# A nanobody against a Myb-like domain-containing protein

The target is a Myb-like domain-containing protein from Eurotiales.

Target sequence: MAHGRTWTLDQMIYLVVMKLASSYGWKRVAEAFRARFDSPATHKDVESKFNKDLKKSKIHQIVVDWMEAQIIPEDDPDGVCILLDALMMIGEIPLEDRLA

Starting nanobody, numbered sequentially like the target: EVQLVESGGGLVQPGGSLRLSCAASGRTEGIKDMGWFRQAPGKGRELVASIRWSTGRTYYPDSVEGRFTISRDNAKRMVYLQMNSLRAEDTAVYYCAAHARYPDGSYALYWGQGTQVTVSS

Computed backbone of the complex, before any changes:
């Protein structure tokens, strides 16, 4: 069953974090996503969402900027909120699997 | 509307310790995360530590890992930053921040006024 419902902000941040900051492939990312959000999303659903929408998103840019240079979007309150959520999610990744 | 007031800054010698406090008041029931940031002259703000209000889960960047500890007291609506083994490069204004999310789907970021920490011989 395709994940045809709306994607929440938390779900989108999590996908970006898991793709960029973990060593996991899409099947493992989908497993983690389903467990965290009680979602029926498949690995194709999460990969498609990332490639079509999230790769070019503000969320993606914020996480990349943090990982590359620890940049804070300090003039963007919404962006700081996104980053704080992302950092908590990065911290949930076991250290041996974490790329950032 | 959340108000944040920092305290506990001051002058300390290298190797010393300080404990910063942040008191939250107002509509604090929506707080999701709190954090400490710092800003040295001529630099952008830098994350120092963050804590998930509901679980107590913490995050620290490498520059402070093992030296700084964020903690919370939910009943008192307080967040603390214990800073040990202070170095000259820790000199900055330290800001408390709160990320709140409300039932209507809105969210907000609040900042305190800042407290100066100076690490100098």
């Amino acid at each position: 069953m395709a994940h045809g419902r709306t994607w929440t902000l938390d779900q989108m941040i999590y996908l970006v974090v898991m793709k960029l900051a973990s060593s996991y492939g899409w099947k493992r990312v989908a497993e983690a996503f389903r467990a965290r959000f009680d979602s029926p999303a498949t690995h194709k659903d999460v990969e498609s969402k990332f490639n079509k929408d999230l790769k070019k998103s503000k969320i993606h840019q914020i996480v990349v900027d943090w990982m590359e240079a620890q940049i804070i979007p300090e003039d963007d309150p919404d962006g700081v909120c996104i980053l704080l959520d992302a950092l908590m999610m990065i911290g949930e990744i076991p250290l041996e699997d974490r790329l950032a | 509307e959340v108000q944040l007031v920092e305290s506990g800054g001051g002058l300390v010698q290298p190797g010393g310790s300080l404990r910063l406090s942040c008191a939250a008041s107002g509509r604090t029931e929506g707080i999701k995360d709190m954090g400490w940031f710092r800003q040295a002259p001529g630099k952008g703000r830098e994350l120092v530590a963050s804590i998930r209000w509901s679980t107590g889960r913490t995050y620290y960047p490498d520059s402070v890992e093992g030296r700084f500890t964020i903690s919370r007291d939910n009943a008192k609506r307080m967040v603390y930053l214990q800073m040990n083994s202070l170095r000259a490069e820790d000199t900055a204004v330290y800001y408390c921040a709160a990320h709140a999310r409300y039932p209507d789907g809105s969210y907000a970021l609040y900042w305190g006024q800042g407290t100066q920490v100076t690490v100098s011989s």

All structures and outcomes here come from computed predictions, and no affinity has been measured.

## The three CDRs and the target's helices

What do the CDR2 swaps T58S and Y59W do to complex formation? It is predicted to be strongly disfavoured. Binder position 58 only grazes target M88 either way, and W59 lies against target W66 and L87 as the tyrosine did. Nearby, binder L47 shifts from target W66 to L84, while binder R52 and L109 lose packing. The larger ring may unsettle its neighbours, though the swaps are not separated here. The starting design remains the parent sequence, the best so far, on which the next trial builds.

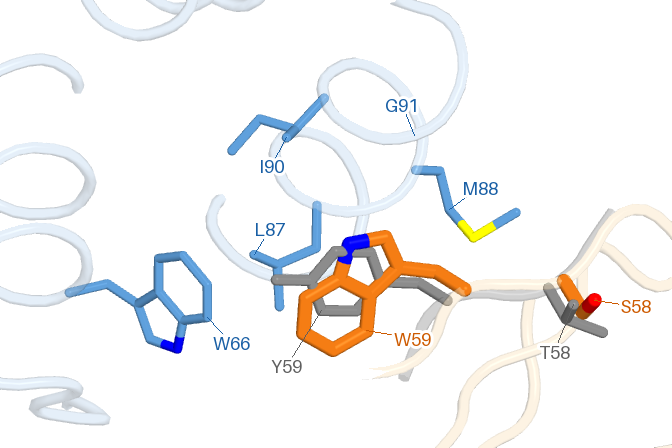
T58S and Y59W near target W66, L87 and M88, with old side chains gray, new ones orange and target residues blue. Each close-up shows one of several predicted models, with close polar atoms joined by dashes; some don't hold up in repeat predictions, and the text doesn't count them.

Does binding improve with G30Y and K32Y in CDR1? Yes, it is predicted to improve. Binder position 30 has no steady contact before or after, and Y32 gives up the lysine's salt bridges to target D10 and D85. The contacts do not explain the gain. Both swaps enter the parent sequence.

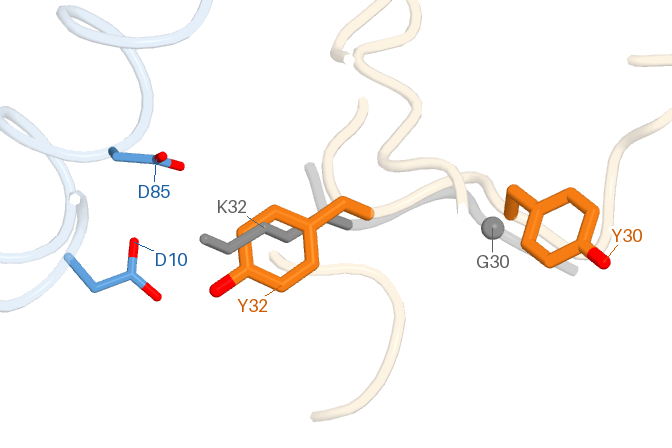
G30Y and K32Y with target D10 and D85.

Does a variant with S50L and R52H in CDR2 bind more tightly than the parent sequence? No, it is modelled to bind about as tightly. Binder L50 packs against target L84 and M88, which serine hardly reached. H52 keeps the arginine's contact with target M88 but loses its salt bridge to target D85. A hydrophobic gain may offset an electrostatic loss, and neither swap is kept.

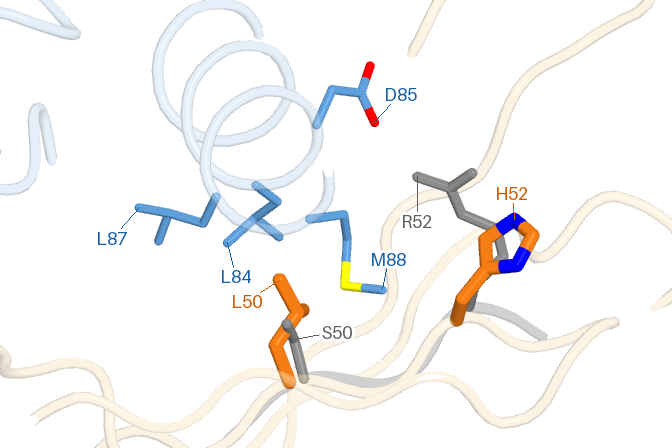
S50L and R52H beside target L84, D85 and M88.

Suppose Y32K in CDR1 and Y107S in CDR3 are present: does the nanobody become a poorer binder? No, it is predicted to be a better one. Binder K32 restores the salt bridges to target D10 and D85, while S107 keeps contact with target C81 but lets go of target L9. Charge pairing is a plausible benefit, although neither swap can take the credit alone. The parent sequence now carries Y30, K32 and S107.

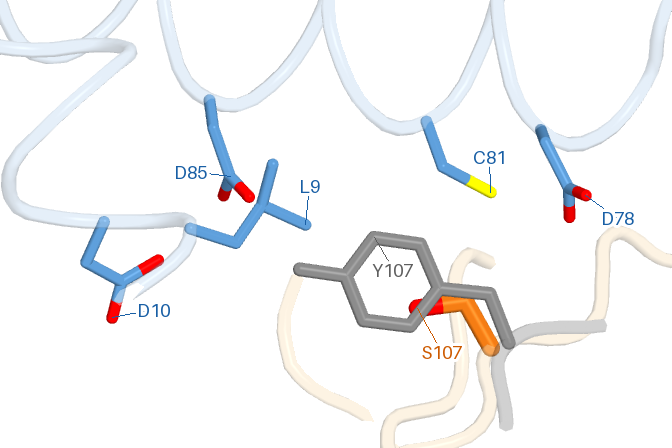
Y107S near target L9, D78 and C81.

## Around target C81, L84 and D85

How does complex formation respond to K32Y with H99V in CDR3? It is predicted to be much less favourable. Binder Y32 trades its salt bridges for packing on target C81, which V99 touches just as histidine did. Binder L47, R52 and P61 also lose contacts. Since Y32 was part of an earlier gain, suspicion falls on the valine or the combination. Both swaps are dropped.

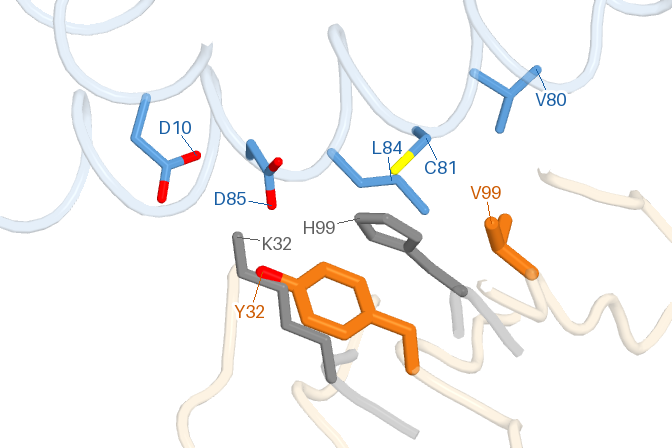
K32Y and H99V near target D10, C81 and D85.

Does D33P in CDR1 improve binding? No, predicted binding declines sharply. Binder D33 sits near target D85, so removing a like charge might seem helpful, but the variant cannot be placed on the target with confidence. Proline restricts the backbone and lacks an amide hydrogen, which could distort the loop. With no reliable contacts to inspect, that remains a guess. D33 stays.

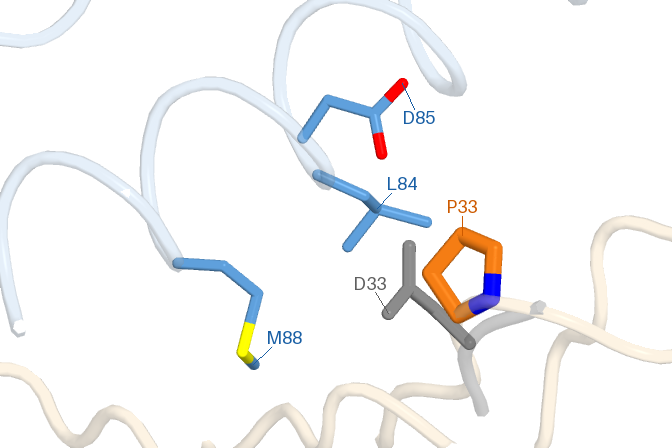
D33P, laid onto the earlier design's pose, near target L84, D85 and M88.

Does the S50I variant hold the target more tightly? Yes, more tightly, in the prediction. Where binder S50 only brushed target L84 and M88, isoleucine packs against both and reaches target L87, although binder L47 loses that contact. This lone swap suggests that the hydrophobic patch rewards a larger, nonpolar partner. I50 joins the parent sequence.

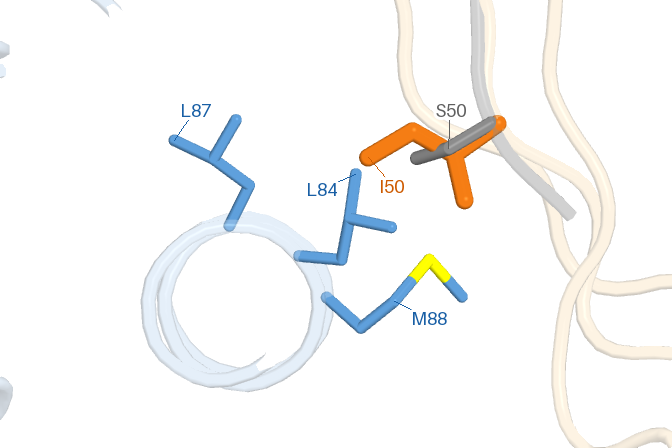
S50I facing target L84, L87 and M88.

## CDR2 and CDR3 along the target surface

Would Y59W by itself make this a poorer binder? Yes, a far poorer one is predicted. Binder W59 keeps the tyrosine's contact with target L87 and adds target W66, while binder L47 and R57 also gain packing. More contact is therefore no guarantee of a better fit; the bulkier ring may sit awkwardly. Y59 is retained.

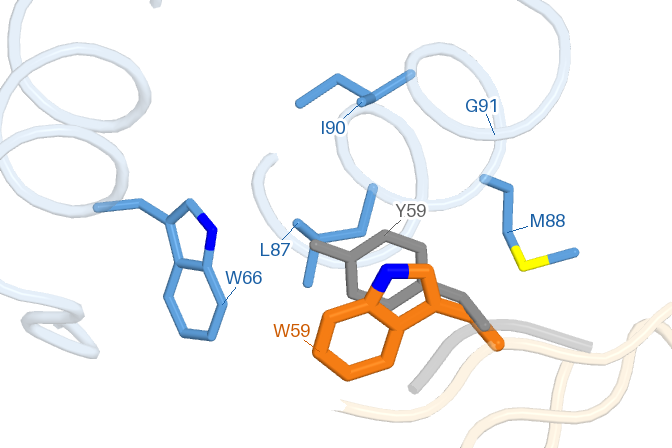
Y59W beside target W66 and L87.

What happens to complex formation with Y59T and the CDR3 swap R101N? It is predicted to be heavily disfavoured. Binder T59 hardly reaches target L87, where tyrosine packed, and N101 loses the arginine's salt bridge to target D10. Binder S107 also leaves target C81. Either shortened side chain could be responsible, and the parent sequence stands.

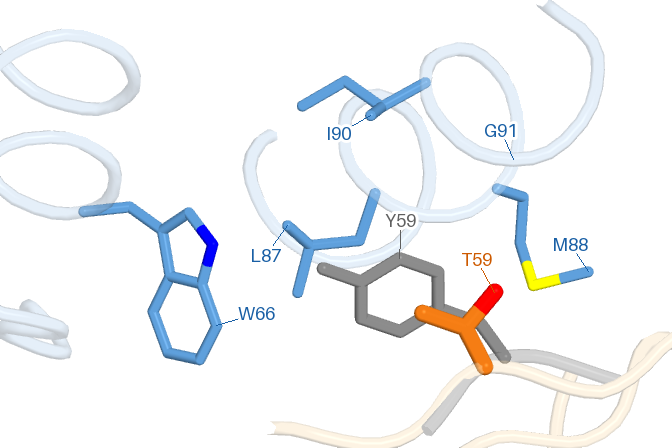
Y59T near target L87 and M88.

Is binding improved by R101P and S107F, both in CDR3? No, it is expected to fall steeply. Binder F107 touches target C81 as serine did, but P101 has no steady contact in place of the salt bridge to target D10. Both replacements of R101 accompany large losses, which suggests that its charge matters, though neither is tested alone. These swaps are set aside.

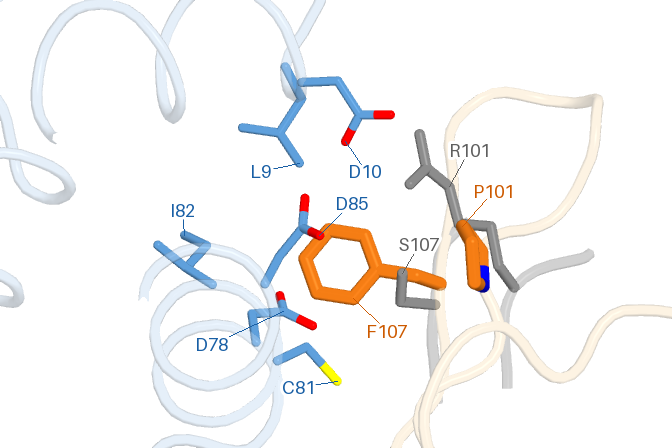
R101P and S107F near target D10 and C81.

Do I50V and Y59W together give tighter binding? No, the modelled binding is much weaker. The shorter binder V50 holds target L84 and M88 but misses L87, while W59 again lies against target W66 and L87. Tryptophan alone already gives a large drop, so little can be concluded about valine. The parent sequence is unchanged.

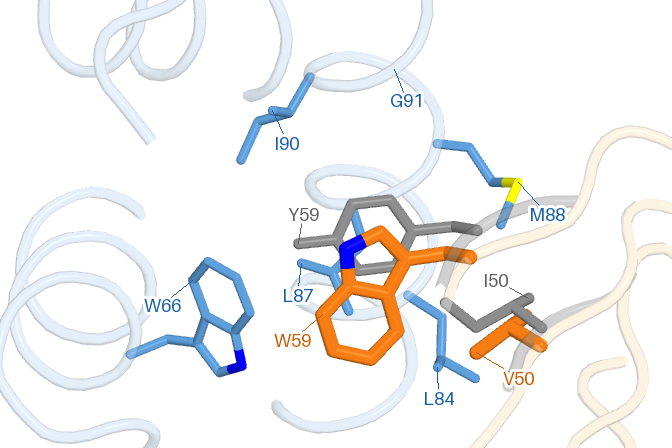
I50V and Y59W among target W66, L84, L87 and M88.

## CDR2 and the stretch from target L87 to E92

With R57K and Y59L in place, is the nanobody a poorer binder? Yes, it is predicted to be poorer. Binder K57 preserves the arginine's hydrogen bond to the backbone of target G91 and adds packing, but comes near the like charge of target R98. Binder L59 only skims target L87. Binder I50 also loses that residue, and R52 loses its salt bridge to target D85. Repulsion and looser packing may both contribute, and neither swap is kept.

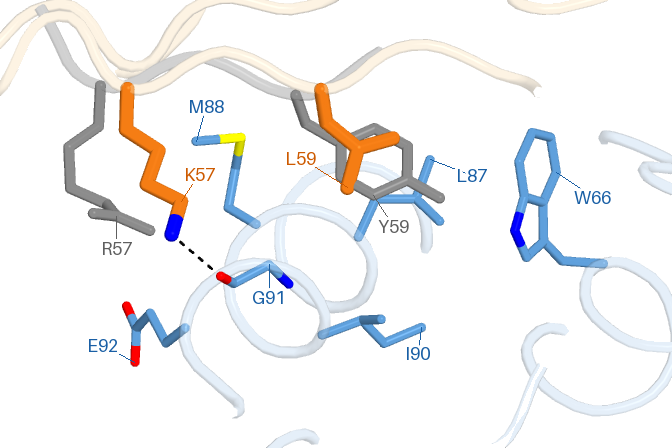
R57K and Y59L near target L87, M88 and G91.

How do T58I and Y59D affect complex formation? The prediction is that they disfavour it. Binder I58 loses even the threonine's faint contact with target M88. Binder D59 scarcely touches target L87, and I50 slips off it too. A short, charged side chain is probably a poor substitute for a ring beside leucine. Both swaps are discarded.

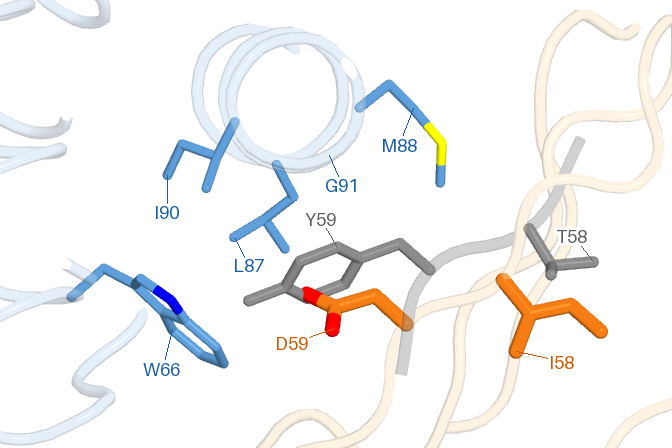
T58I and Y59D near target L87 and M88.

Does binding improve with Y59F and the CDR3 swap L109M? No, computed binding declines. Binder F59 keeps target L87 and adds W66, though binder I50 loses L87. Binder M109 holds target P77 and V80 but gives up the leucine's contact with target C81. The missing hydroxyl, the altered CDR3 packing or both could account for the drop. Y59 and L109 remain.

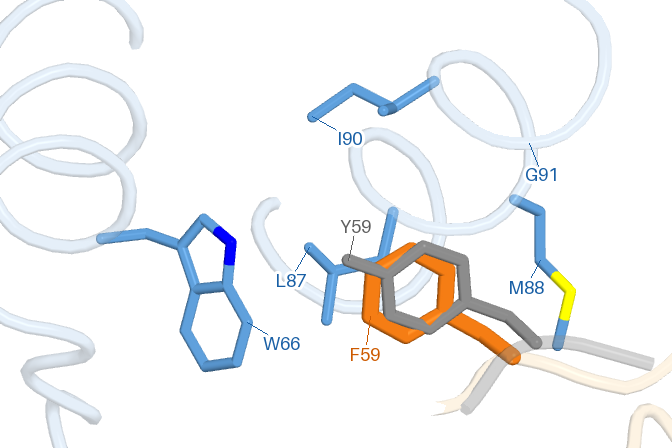
Y59F beside target W66 and L87.

## CDR3 and its neighbours around target C81

Does the H99N variant bind more tightly? No, it is predicted to bind less tightly. Binder N99 still packs on target C81 and adds L84, but binder L109 loses its hold on target C81. Histidine may support the local CDR3 arrangement better than the smaller amide does, and it stays.

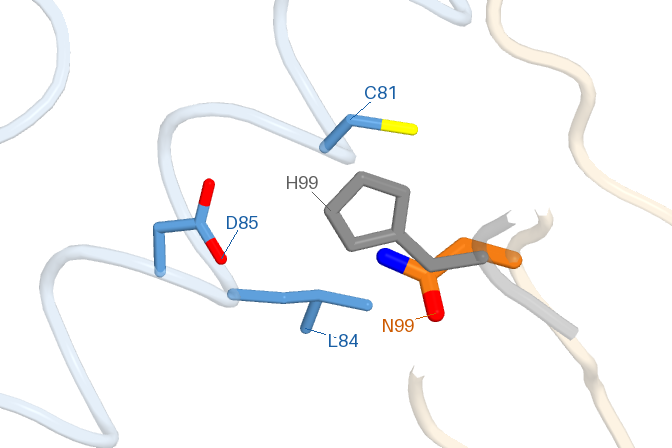
H99N near target C81, L84 and D85.

Suppose R57N and S107L are introduced: is the result a poorer binder? No, it is expected to be about as good as before. Binder N57 loses the hydrogen bond to the backbone of target G91, while L107 extends the serine's contact with target C81 to L9 and D78. The effects may cancel, or both may be small. Neither swap is adopted.

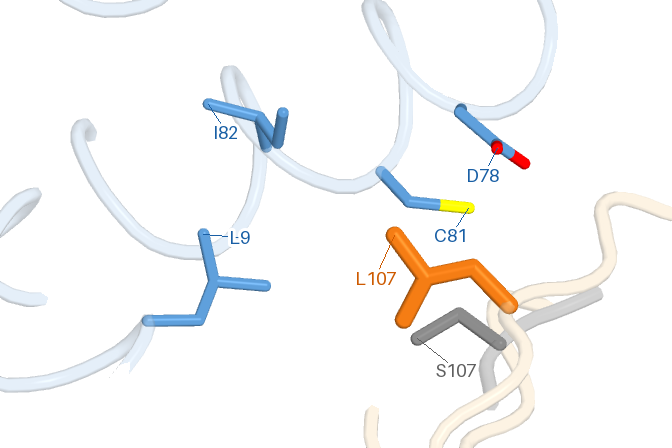
S107L near target L9, D78 and C81.

What is the effect of the CDR3 swaps S107R and A108S on complex formation? It is predicted to be essentially unaffected. Binder R107 keeps target C81, adds packing on L9 and forms a salt bridge with D78, while binder position 108 grazes target C81 either way. The new charge pair brings no evident net gain, perhaps because pairing charges means stripping away their water. The parent sequence carries on.

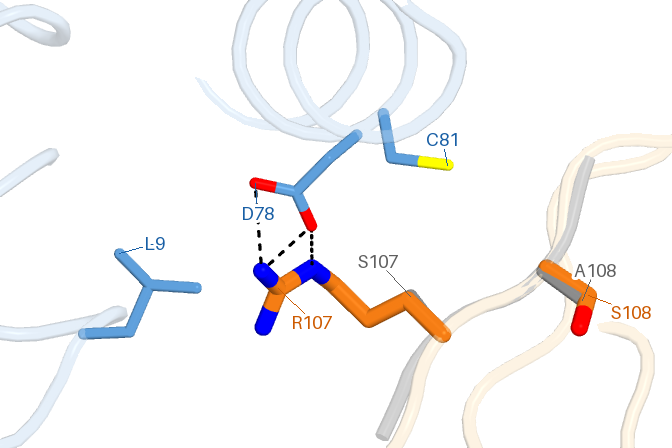
S107R and A108S near target L9, D78 and C81.

Is binding better with I50S and H99M? No, it is predicted to be far worse. Returning binder position 50 to serine undoes the packing on target L84, L87 and M88. Binder M99 still touches target C81, but S107 no longer does. The loss fits the earlier benefit of isoleucine, although methionine may add to it. Neither swap goes forward.

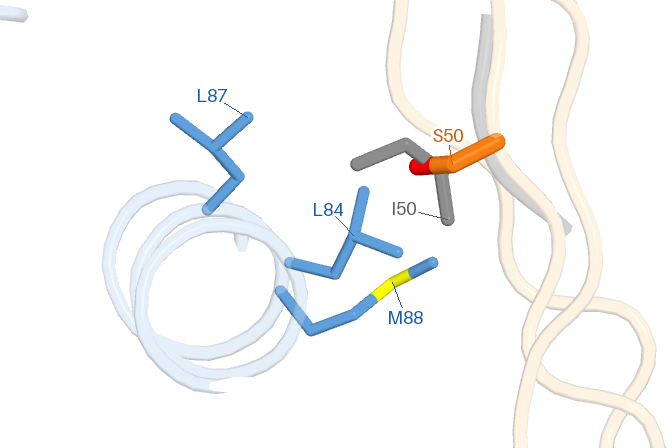
I50S facing target L84, L87 and M88.

Do K32Y and H99Q make binding tighter? No, it is modelled as about equally tight. Binder K32 and R52 both lose their salt bridges to target D85, but Q99 hydrogen-bonds to that residue while keeping contact with target C81. Binder R57 also gains a salt bridge to target E92. These new polar contacts may compensate, and the parent sequence is retained.

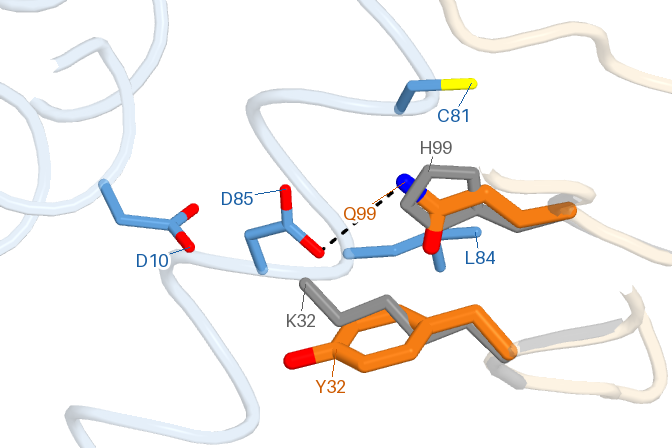
K32Y and H99Q near target C81 and D85.

## What this target wants from a binder

The best design overall carries G30Y, S50I and Y107S. It is predicted to bind far better than the start, with a confidently modelled interface. Only S50I is shown to help on its own, and binder Y30 has no steady contact when it is introduced.

Final sequence: EVQLVESGGGLVQPGGSLRLSCAASGRTEYIKDMGWFRQAPGKGRELVAIIRWSTGRTYYPDSVEGRFTISRDNAKRMVYLQMNSLRAEDTAVYYCAAHARYPDGSSALYWGQGTQVTVSS

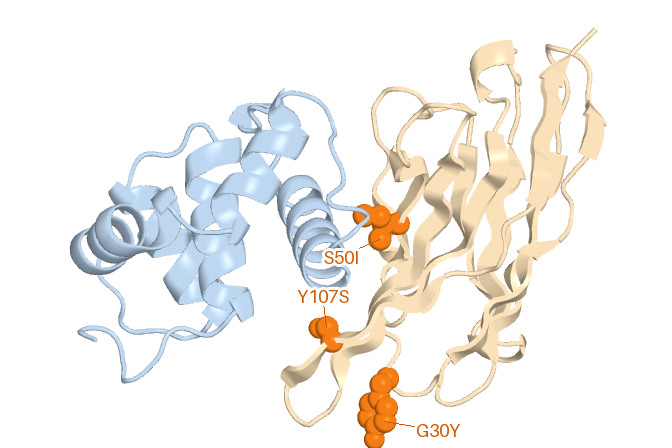
The final complex, with the target pale blue, the binder pale orange and side chains that differ from the start as orange spheres.

The predictions favour hydrophobic cover for target L84, L87 and M88, supplied by isoleucine at binder position 50 and tyrosine at 59. Every trial replacing Y59 fares worse, though only tryptophan is tested alone. Binder framework residues F37, R45, L47 and P61 extend the interface over target W66, I72, E74 and L84, but are never varied.

Opposite target D10 and D85, the predictions lean towards positive side chains at binder positions 32, 52 and 101. The case is strongest for R101, since K32 and R52 can each be replaced without a net loss in some combinations. Around target C81, they favour keeping binder H99 and, less certainly, L109. Glutamine at 99 is tolerated alongside Y32, and position 107 accepts serine, leucine or arginine in the combinations tried.

The clearest things to avoid, on these predictions, are tryptophan at binder position 59, proline at 33, asparagine at 99 and a return to serine at 50.